# Mutating a minibinder against a HicB family antitoxin

The binder covered a surface of helices and neighbouring loops on a HicB family antitoxin, part of a toxin-antitoxin system from Bacillota. Basic side chains were scattered across this face, with nonpolar patches between them. The 75-residue minibinder met it mainly with its first helix and three strands.

Target sequence: MAQRINLSIDDELFKSLQKDATTNGCTVNVYLITILEKLYKQNPFDYQAALSTLETEAKNQAIGVDFTLVDLPSFHDISVAQAENANIRPSIVRARLGKMFNVRVREGKVGDVIRSTDSKGTLKFSSRSAVYRRESMNNE

Starting binder sequence: SEEEQLISRIEAATHERLKQLGFGDDYTIDLTIWENDEGLDVNAYVKDSNGRIAELDFFIPEEKYDKVTVEDLTQ

All structures and binding effects described here were computed, and it would take experiments to confirm them. Each trial was made on the running best, initially the starting design, and compared with it. Mutations were carried forward only where stated.

## Trial 1: E3Y

Glu3, in the binder's first helix, lay against target Ser127 and Arg128 and hydrogen-bonded to their backbone. Tyrosine here was predicted to impair binding. The variant could not be placed reliably on the target, so the loss of those hydrogen bonds is only a plausible explanation.

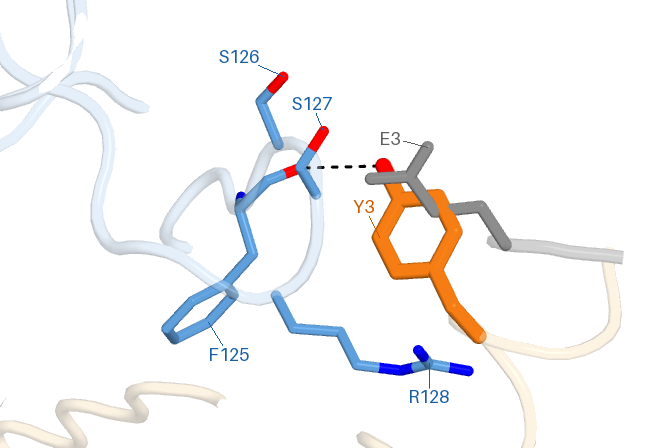
E3Y beside target Phe125, Ser126, Ser127 and Arg128, with the old side chain in gray, the new one in orange and target residues in blue. Only one of the repeated predictions is pictured each time, with dashes for its possible hydrogen bonds; only those that persist from model to model count as bonds in the text.

## Trial 2: I33M/N36T

Both mutations fell in the first strand, where Ile33 rested on target Phe125 and Arg128, and Asn36 on target Ser91. The pair was predicted to stabilize the complex greatly, and this design became the running best.

Met33 kept the same partners, Thr36 only grazed target Arg4, Ser91 and Ala95, and binder Leu40 gained contact with target Arg128. Flexible methionine may have fitted the target loop better, and β-branched threonine generally suits a strand, but neither mutation was tested alone.

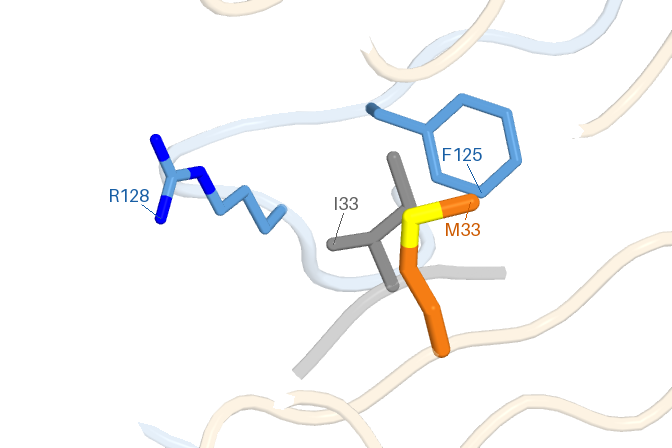
I33M with target Phe125 and Arg128.

## Trial 3: E38D

Binder Glu38, a loop residue salt-bridged to target Arg89, was shortened to aspartate. The mutation was predicted to be tolerated, with no clear gain. The bridge survived, suggesting that either acid had enough reach.

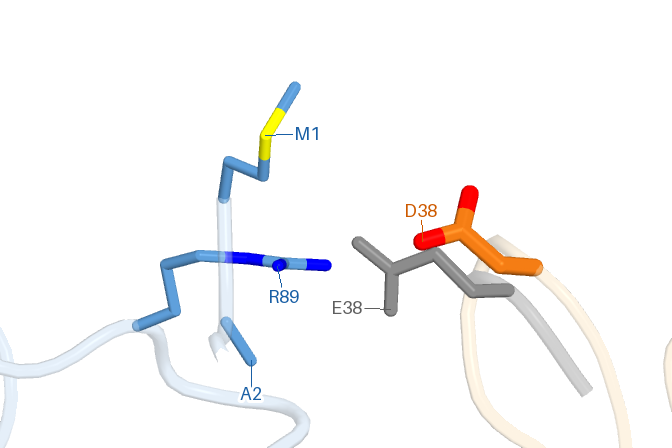
E38D near target Met1, Ala2 and Arg89.

## Trial 4: D41Y

In the second strand, Asp41 touched target Ala95 and Lys99, forming a salt bridge with the lysine. The tyrosine variant was predicted to bind more weakly. Its ring still met Ala95, but the bridge disappeared, as did the contacts of binder Asp57 with target Asn29 and binder Phe59 with target Arg4. Aromatic bulk was probably a poor exchange for the charge pair.

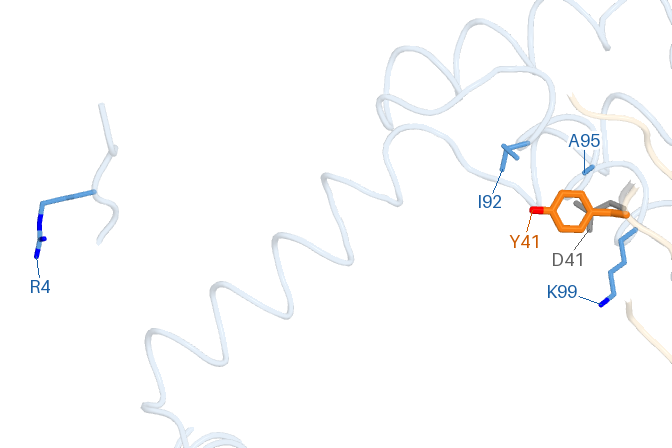
D41Y among target Arg4, Ile92, Ala95 and Lys99.

## Trial 5: E55W

Tryptophan replaced Glu55, which leaned on target Thr27 from the third strand. This was predicted to destabilize the complex severely. No trustworthy arrangement of the two chains emerged, so contacts cannot explain the result, although the indole may have been too large for the site.

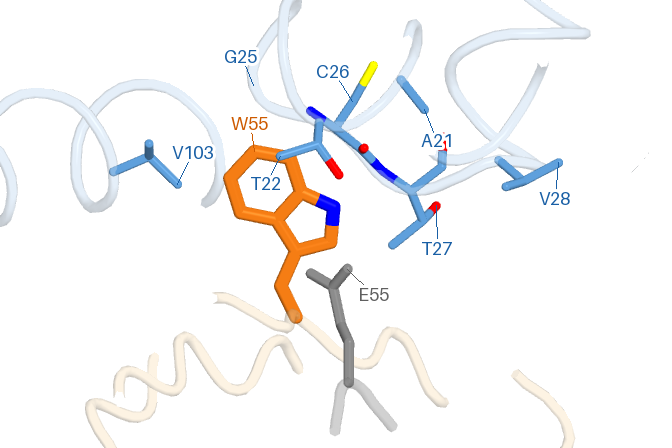
E55W near target Thr22, Cys26, Thr27, Val28 and Val103.

## Trial 6: E55Y

The same glutamate, next to target Thr27, was changed to tyrosine. The mutation was predicted to diminish binding, though less drastically than tryptophan.

Tyr55 kept Thr27, reached target Val103 and hydrogen-bonded to target Glu107, while binder Asp30 and Asp57 also gained contacts. However, binder Glu3 lost its hydrogen bond to target Ser127, and binder Leu31 and Trp34 came away from target Phe125 and Ser129, respectively. Accommodating a ring here may have shifted the binder at the expense of its hold on that loop.

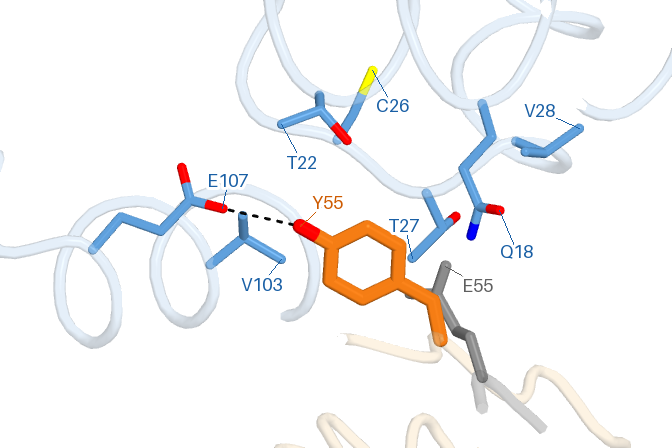
E55Y with target Thr27, Val28, Val103 and Glu107.

## Trial 7: E11Y

Glu11, in the first helix, had no persistent partner on the target. Replacing it with tyrosine was predicted to boost binding, and the mutation joined the running best. Tyr11 only brushed target Leu123 and Phe125. It may have helped shelter this nonpolar patch, but such faint contacts do not fully explain the gain.

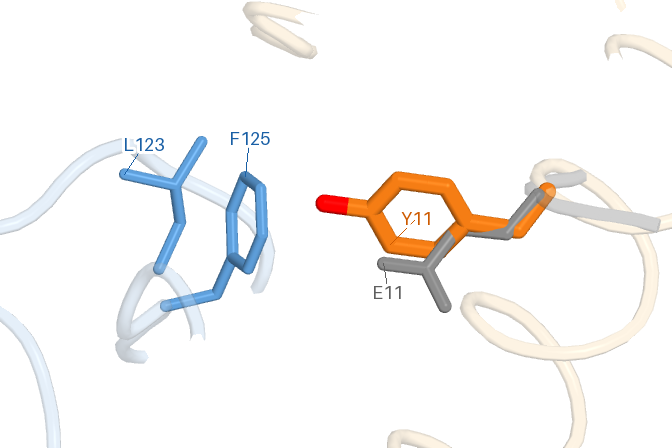
E11Y beside target Leu123 and Phe125.

## Trial 8: E35Q/Y65W

Both binder residues met target Arg128, Glu35 through a salt bridge from the first strand and Tyr65 by packing from a loop. The double mutation was predicted to leave binding essentially unchanged.

Gln35 scarcely reached the arginine, whereas Trp65 stayed against it. Binder Asp37 gained a hydrogen bond to target Ser91, and binder Glu55 a contact with target Val28. Either the bridge mattered little or the other changes offset its loss.

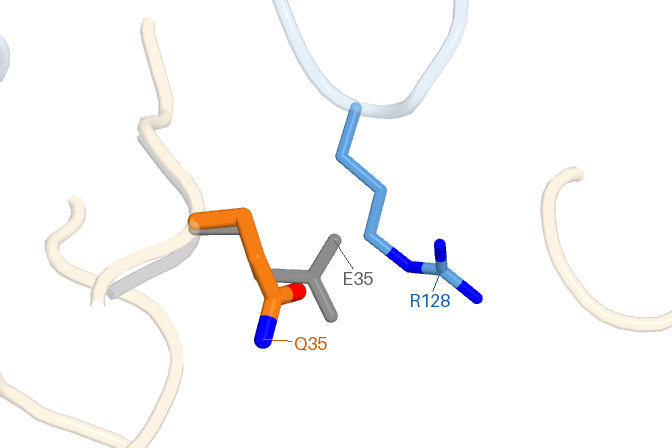
E35Q next to target Arg128.

## Trial 9: F59W

Phe59, in the third strand, lay against target Arg4. With tryptophan there, the design was predicted to bind about as tightly as the running best. The larger ring found the same arginine and nothing more, so its extra surface apparently went unused.

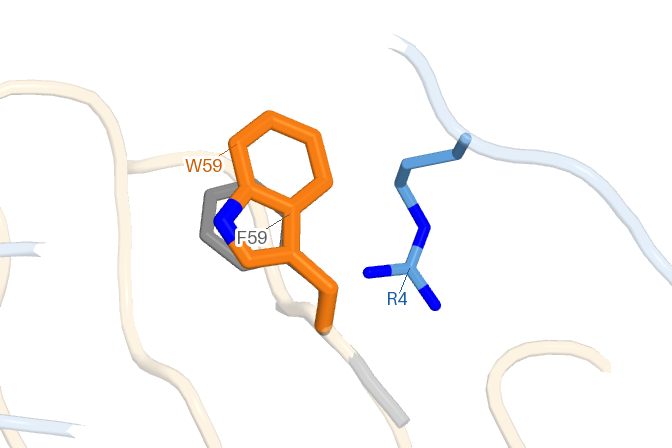
F59W alongside target Arg4.

## Trial 10: L40Y

Leu40 contacted target Arg128 from the second strand. Its mutation to tyrosine was predicted to be damaging. Tyr40 retained the arginine, but binder Tyr65 lost it, suggesting that the rings competed for space. New hydrogen bonds from binder Asp37 to target Ser91 and from binder Glu38 to the backbone of target Ala2 apparently did not compensate.

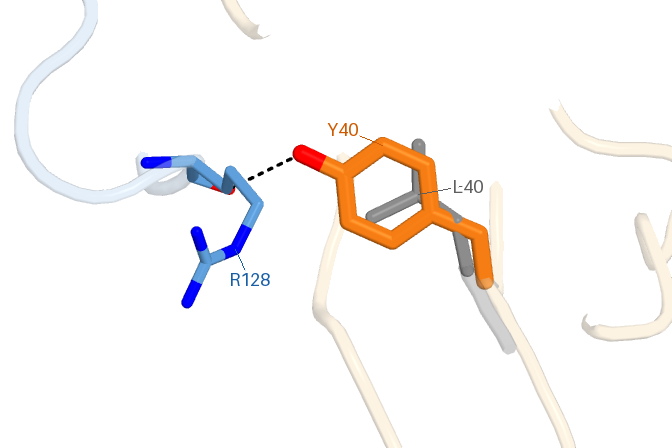
L40Y with target Arg128.

## Trial 11: D30E

Asp30, in the first strand, hydrogen-bonded to target Asn102 and formed salt bridges with target Arg106 and Arg115. Lengthening it to glutamate was predicted to impair binding.

Those polar interactions all persisted, but the side chain's packing moved from Arg106 to target Leu123, and binder Thr36 lost touch with target Ser91. Since the charge was unchanged, the shorter acid probably fitted the geometry better.

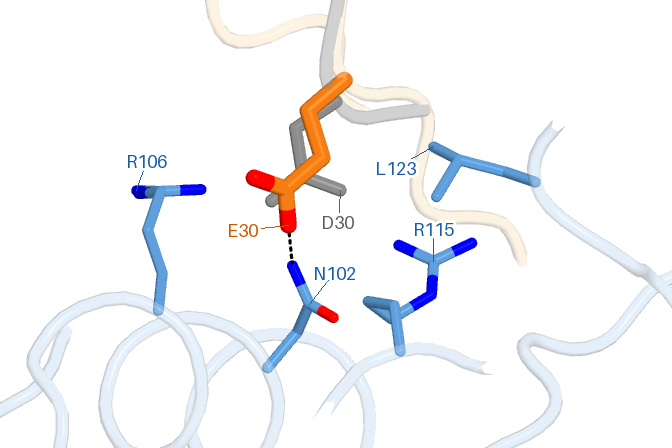
D30E among target Asn102, Arg106, Arg115 and Leu123.

## Trial 12: D41E/F58D

Binder Asp41 touched target Ala95 and paired with target Lys99, while Phe58, in the third strand, made no lasting contact across the interface. Together the mutations were predicted to be tolerated, without improvement. Glu41 kept both partners and added a salt bridge to target Arg4, and Asp58 stayed out of the interface. Retaining an acid at position 41 probably helped, though opposing effects of the two mutations could have cancelled.

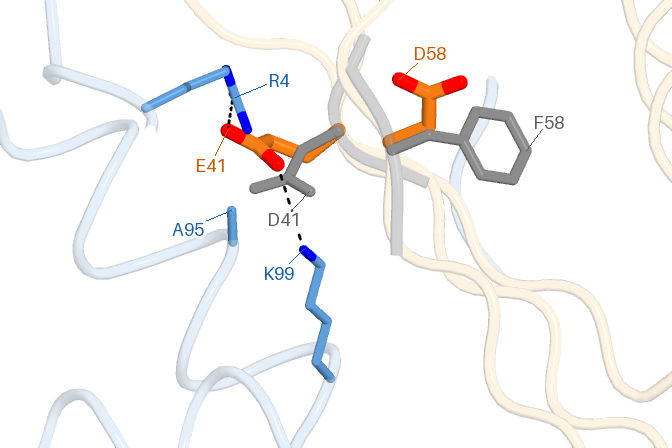
D41E/F58D with target Arg4, Ala95 and Lys99.

## Trial 13: T36D/Q75N

Binder Thr36 sat against target Ser91, and the C-terminal Gln75 just skimmed target Asn6. Predicted binding hardly moved when both were replaced. Asp36 and Asn75 reproduced the old contacts, and the added charge found no salt-bridge partner, which may be why it brought no benefit.

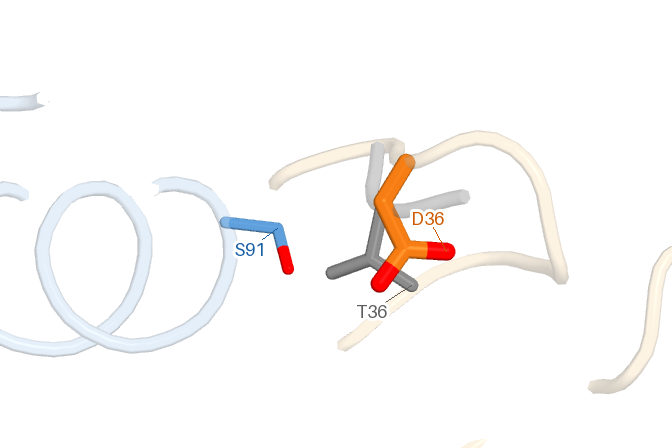
T36D beside target Ser91.

## Trial 14: Y45Q/Q75M

Tyr45, in the second strand, rested on target Arg106, while binder Gln75 made only glancing contact with target Asn6. This pair of mutations was predicted to diminish binding sharply.

The contacts offered little explanation: Gln45 and Met75 kept the same partners, and binder Glu55 even gained target Val28. Losing an aromatic face against the arginine is a reasonable suspect, but Y45Q was never tested alone.

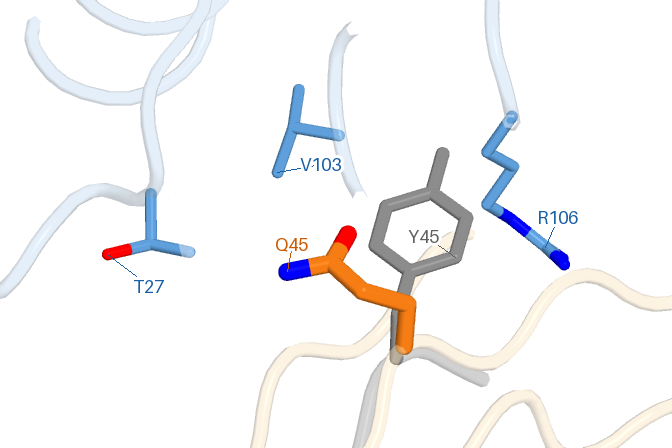
Y45Q near target Thr27, Val103 and Arg106.

## Trial 15: D41R

Arginine reversed the charge of binder Asp41, which touched target Ala95 and bridged to target Lys99. The mutation was predicted to destabilize the complex. Arg41 found no stable partner, and the third strand loosened, with binder Ile53, Glu55 and Phe59 losing interactions with target Gln18, Val28 and Arg4, respectively. As with tyrosine, the missing bridge was a likely cause, perhaps compounded by repulsion from the lysine.

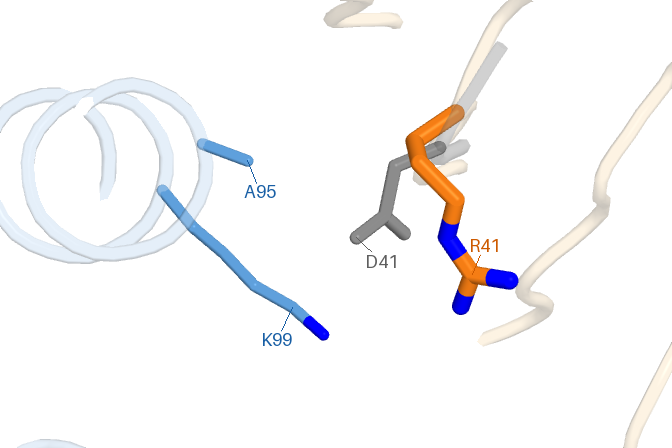
D41R with target Ala95 and Lys99.

## Trial 16: T36I

Binder Thr36, lying against target Ser91, became isoleucine. This variant was predicted to bind more tightly and took over as the running best.

Ile36 stayed on Ser91. Binder Trp34 gained target Arg94, and binder Glu55 settled against target Phe14 and Val28. In exchange, binder Glu38 lost its bridge to target Arg89, and binder Leu40 and Asp41 left target Arg128 and Ala95, respectively. Isoleucine preserves β-branching while adding nonpolar surface, which may have seated the strands more favorably.

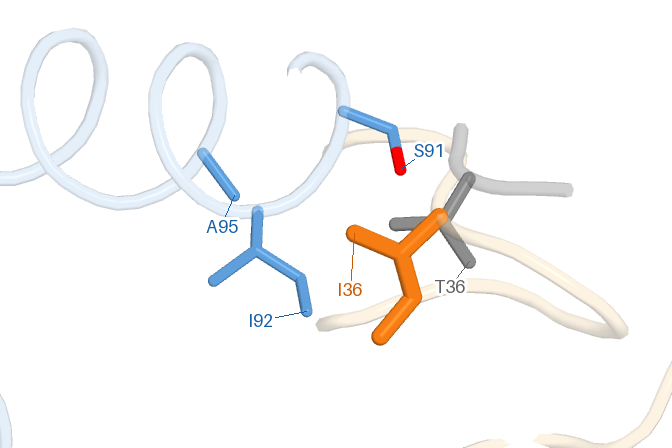
T36I next to target Ser91, Ile92 and Ala95.

## Trial 17: D41W/D57Q

Asp41 and the third strand's Asp57 both formed salt bridges from the binder to target Lys99, and Asp57 also touched target Asn29. Replacing them together was predicted to impair binding.

Trp41 held no consistent contact, and Gln57 hardly reached the lysine. Binder Trp34 picked up Lys99 but lost target Leu69, Phe75 and Arg94, while binder Ile36 gained target Ala95. Both the lost bridges and the altered Trp34 packing probably contributed, though the cost cannot be divided between the mutations.

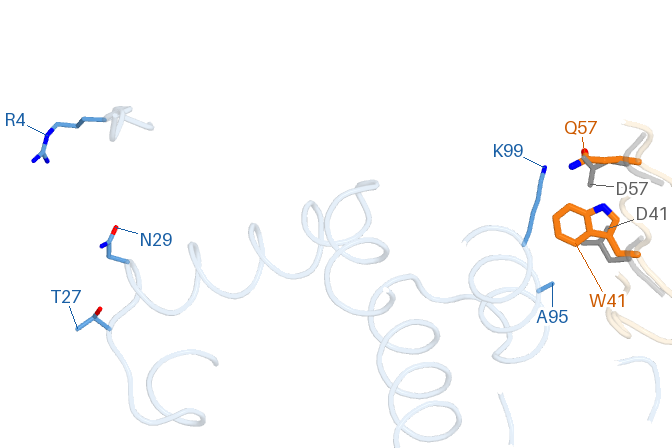
D41W/D57Q among target Arg4, Thr27, Asn29, Ala95 and Lys99.

## Trial 18: I53Y

Ile53 leaned on target Gln18 from the third strand. Tyrosine in its place was predicted to be damaging. It kept that contact and added a hydrogen bond to Gln18, but binder Glu55 lost its packing against target Phe14 and Val28 and its hydrogen bond to the Val28 backbone. The ring seems to have gained a local interaction by dislodging its neighbour.

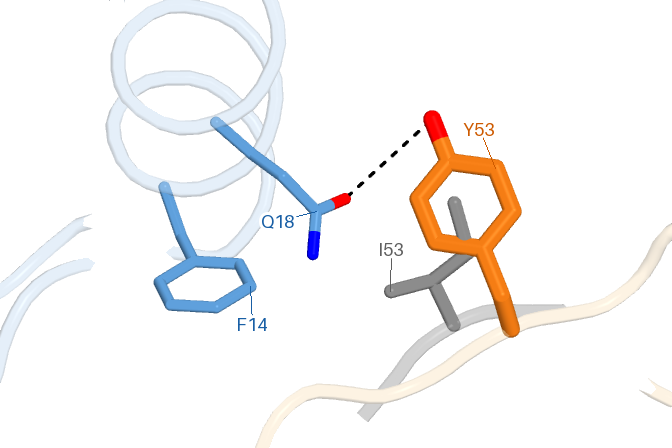
I53Y beside target Phe14 and Gln18.

## Trial 19: D57R

Binder Asp57, which touched target Asn29 and paired with target Lys99, was changed to arginine. Weaker binding was predicted. Arg57 brought a positive charge close to the lysine, and binder Asn43, Ile53 and Glu55 lost contact with target Lys99, Gln18 and Phe14, respectively. Turning attraction into repulsion is the simplest explanation.

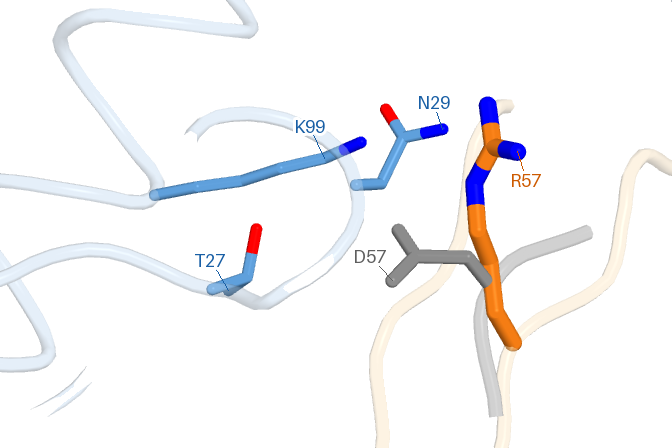
D57R near target Thr27, Asn29 and Lys99.

## The final design: E11Y/I33M/N36I

The best design overall came from trial 16, with position 36 having reached isoleucine by way of threonine. It was predicted to bind far more tightly than the start, and its interface was modelled with confidence.

Final binder sequence: SEEEQLISRIYAATHERLKQLGFGDDYTIDLTMWEIDEGLDVNAYVKDSNGRIAELDFFIPEEKYDKVTVEDLTQ

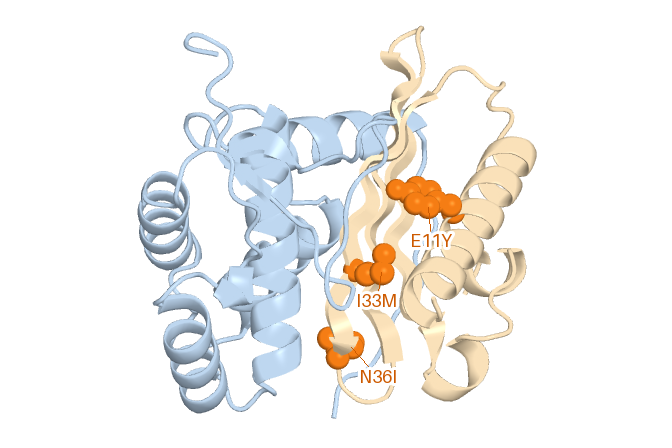
The whole final complex, with the target in pale blue, the binder in pale orange and the side chains of E11Y/I33M/N36I as orange spheres.

## What this target wants from a binder

The predictions favored an interface built around the binder's first strand. There, the short acid Asp30 engaged target Asn102, Arg106 and Arg115, and the backbone of Leu31 hydrogen-bonded to Arg115. Binder Trp34, never mutated, covered target Leu69, Phe75, Arg94, Ala95 and Gly98. A branched, nonpolar residue was preferred at binder position 36.

Around target Phe125 and Arg128, the favored design supplied mostly nonpolar packing from Leu6, Ile7, Leu31, Met33 and Tyr65, with Tyr11 at the rim and Glu3 hydrogen-bonding to the target loop's backbone. The predictions also favored acids at binder positions 41 and 57, facing target Lys99, and probably an aromatic ring at binder position 45, against target Arg106.

They disfavored positive charge near target Lys99, a longer acid at binder position 30, and large aromatics at binder positions 3, 40, 41, 53 and 55. Several of those rings brought new hydrogen bonds yet lowered predicted binding, so an added contact had to be weighed against what the rest of the interface gave up.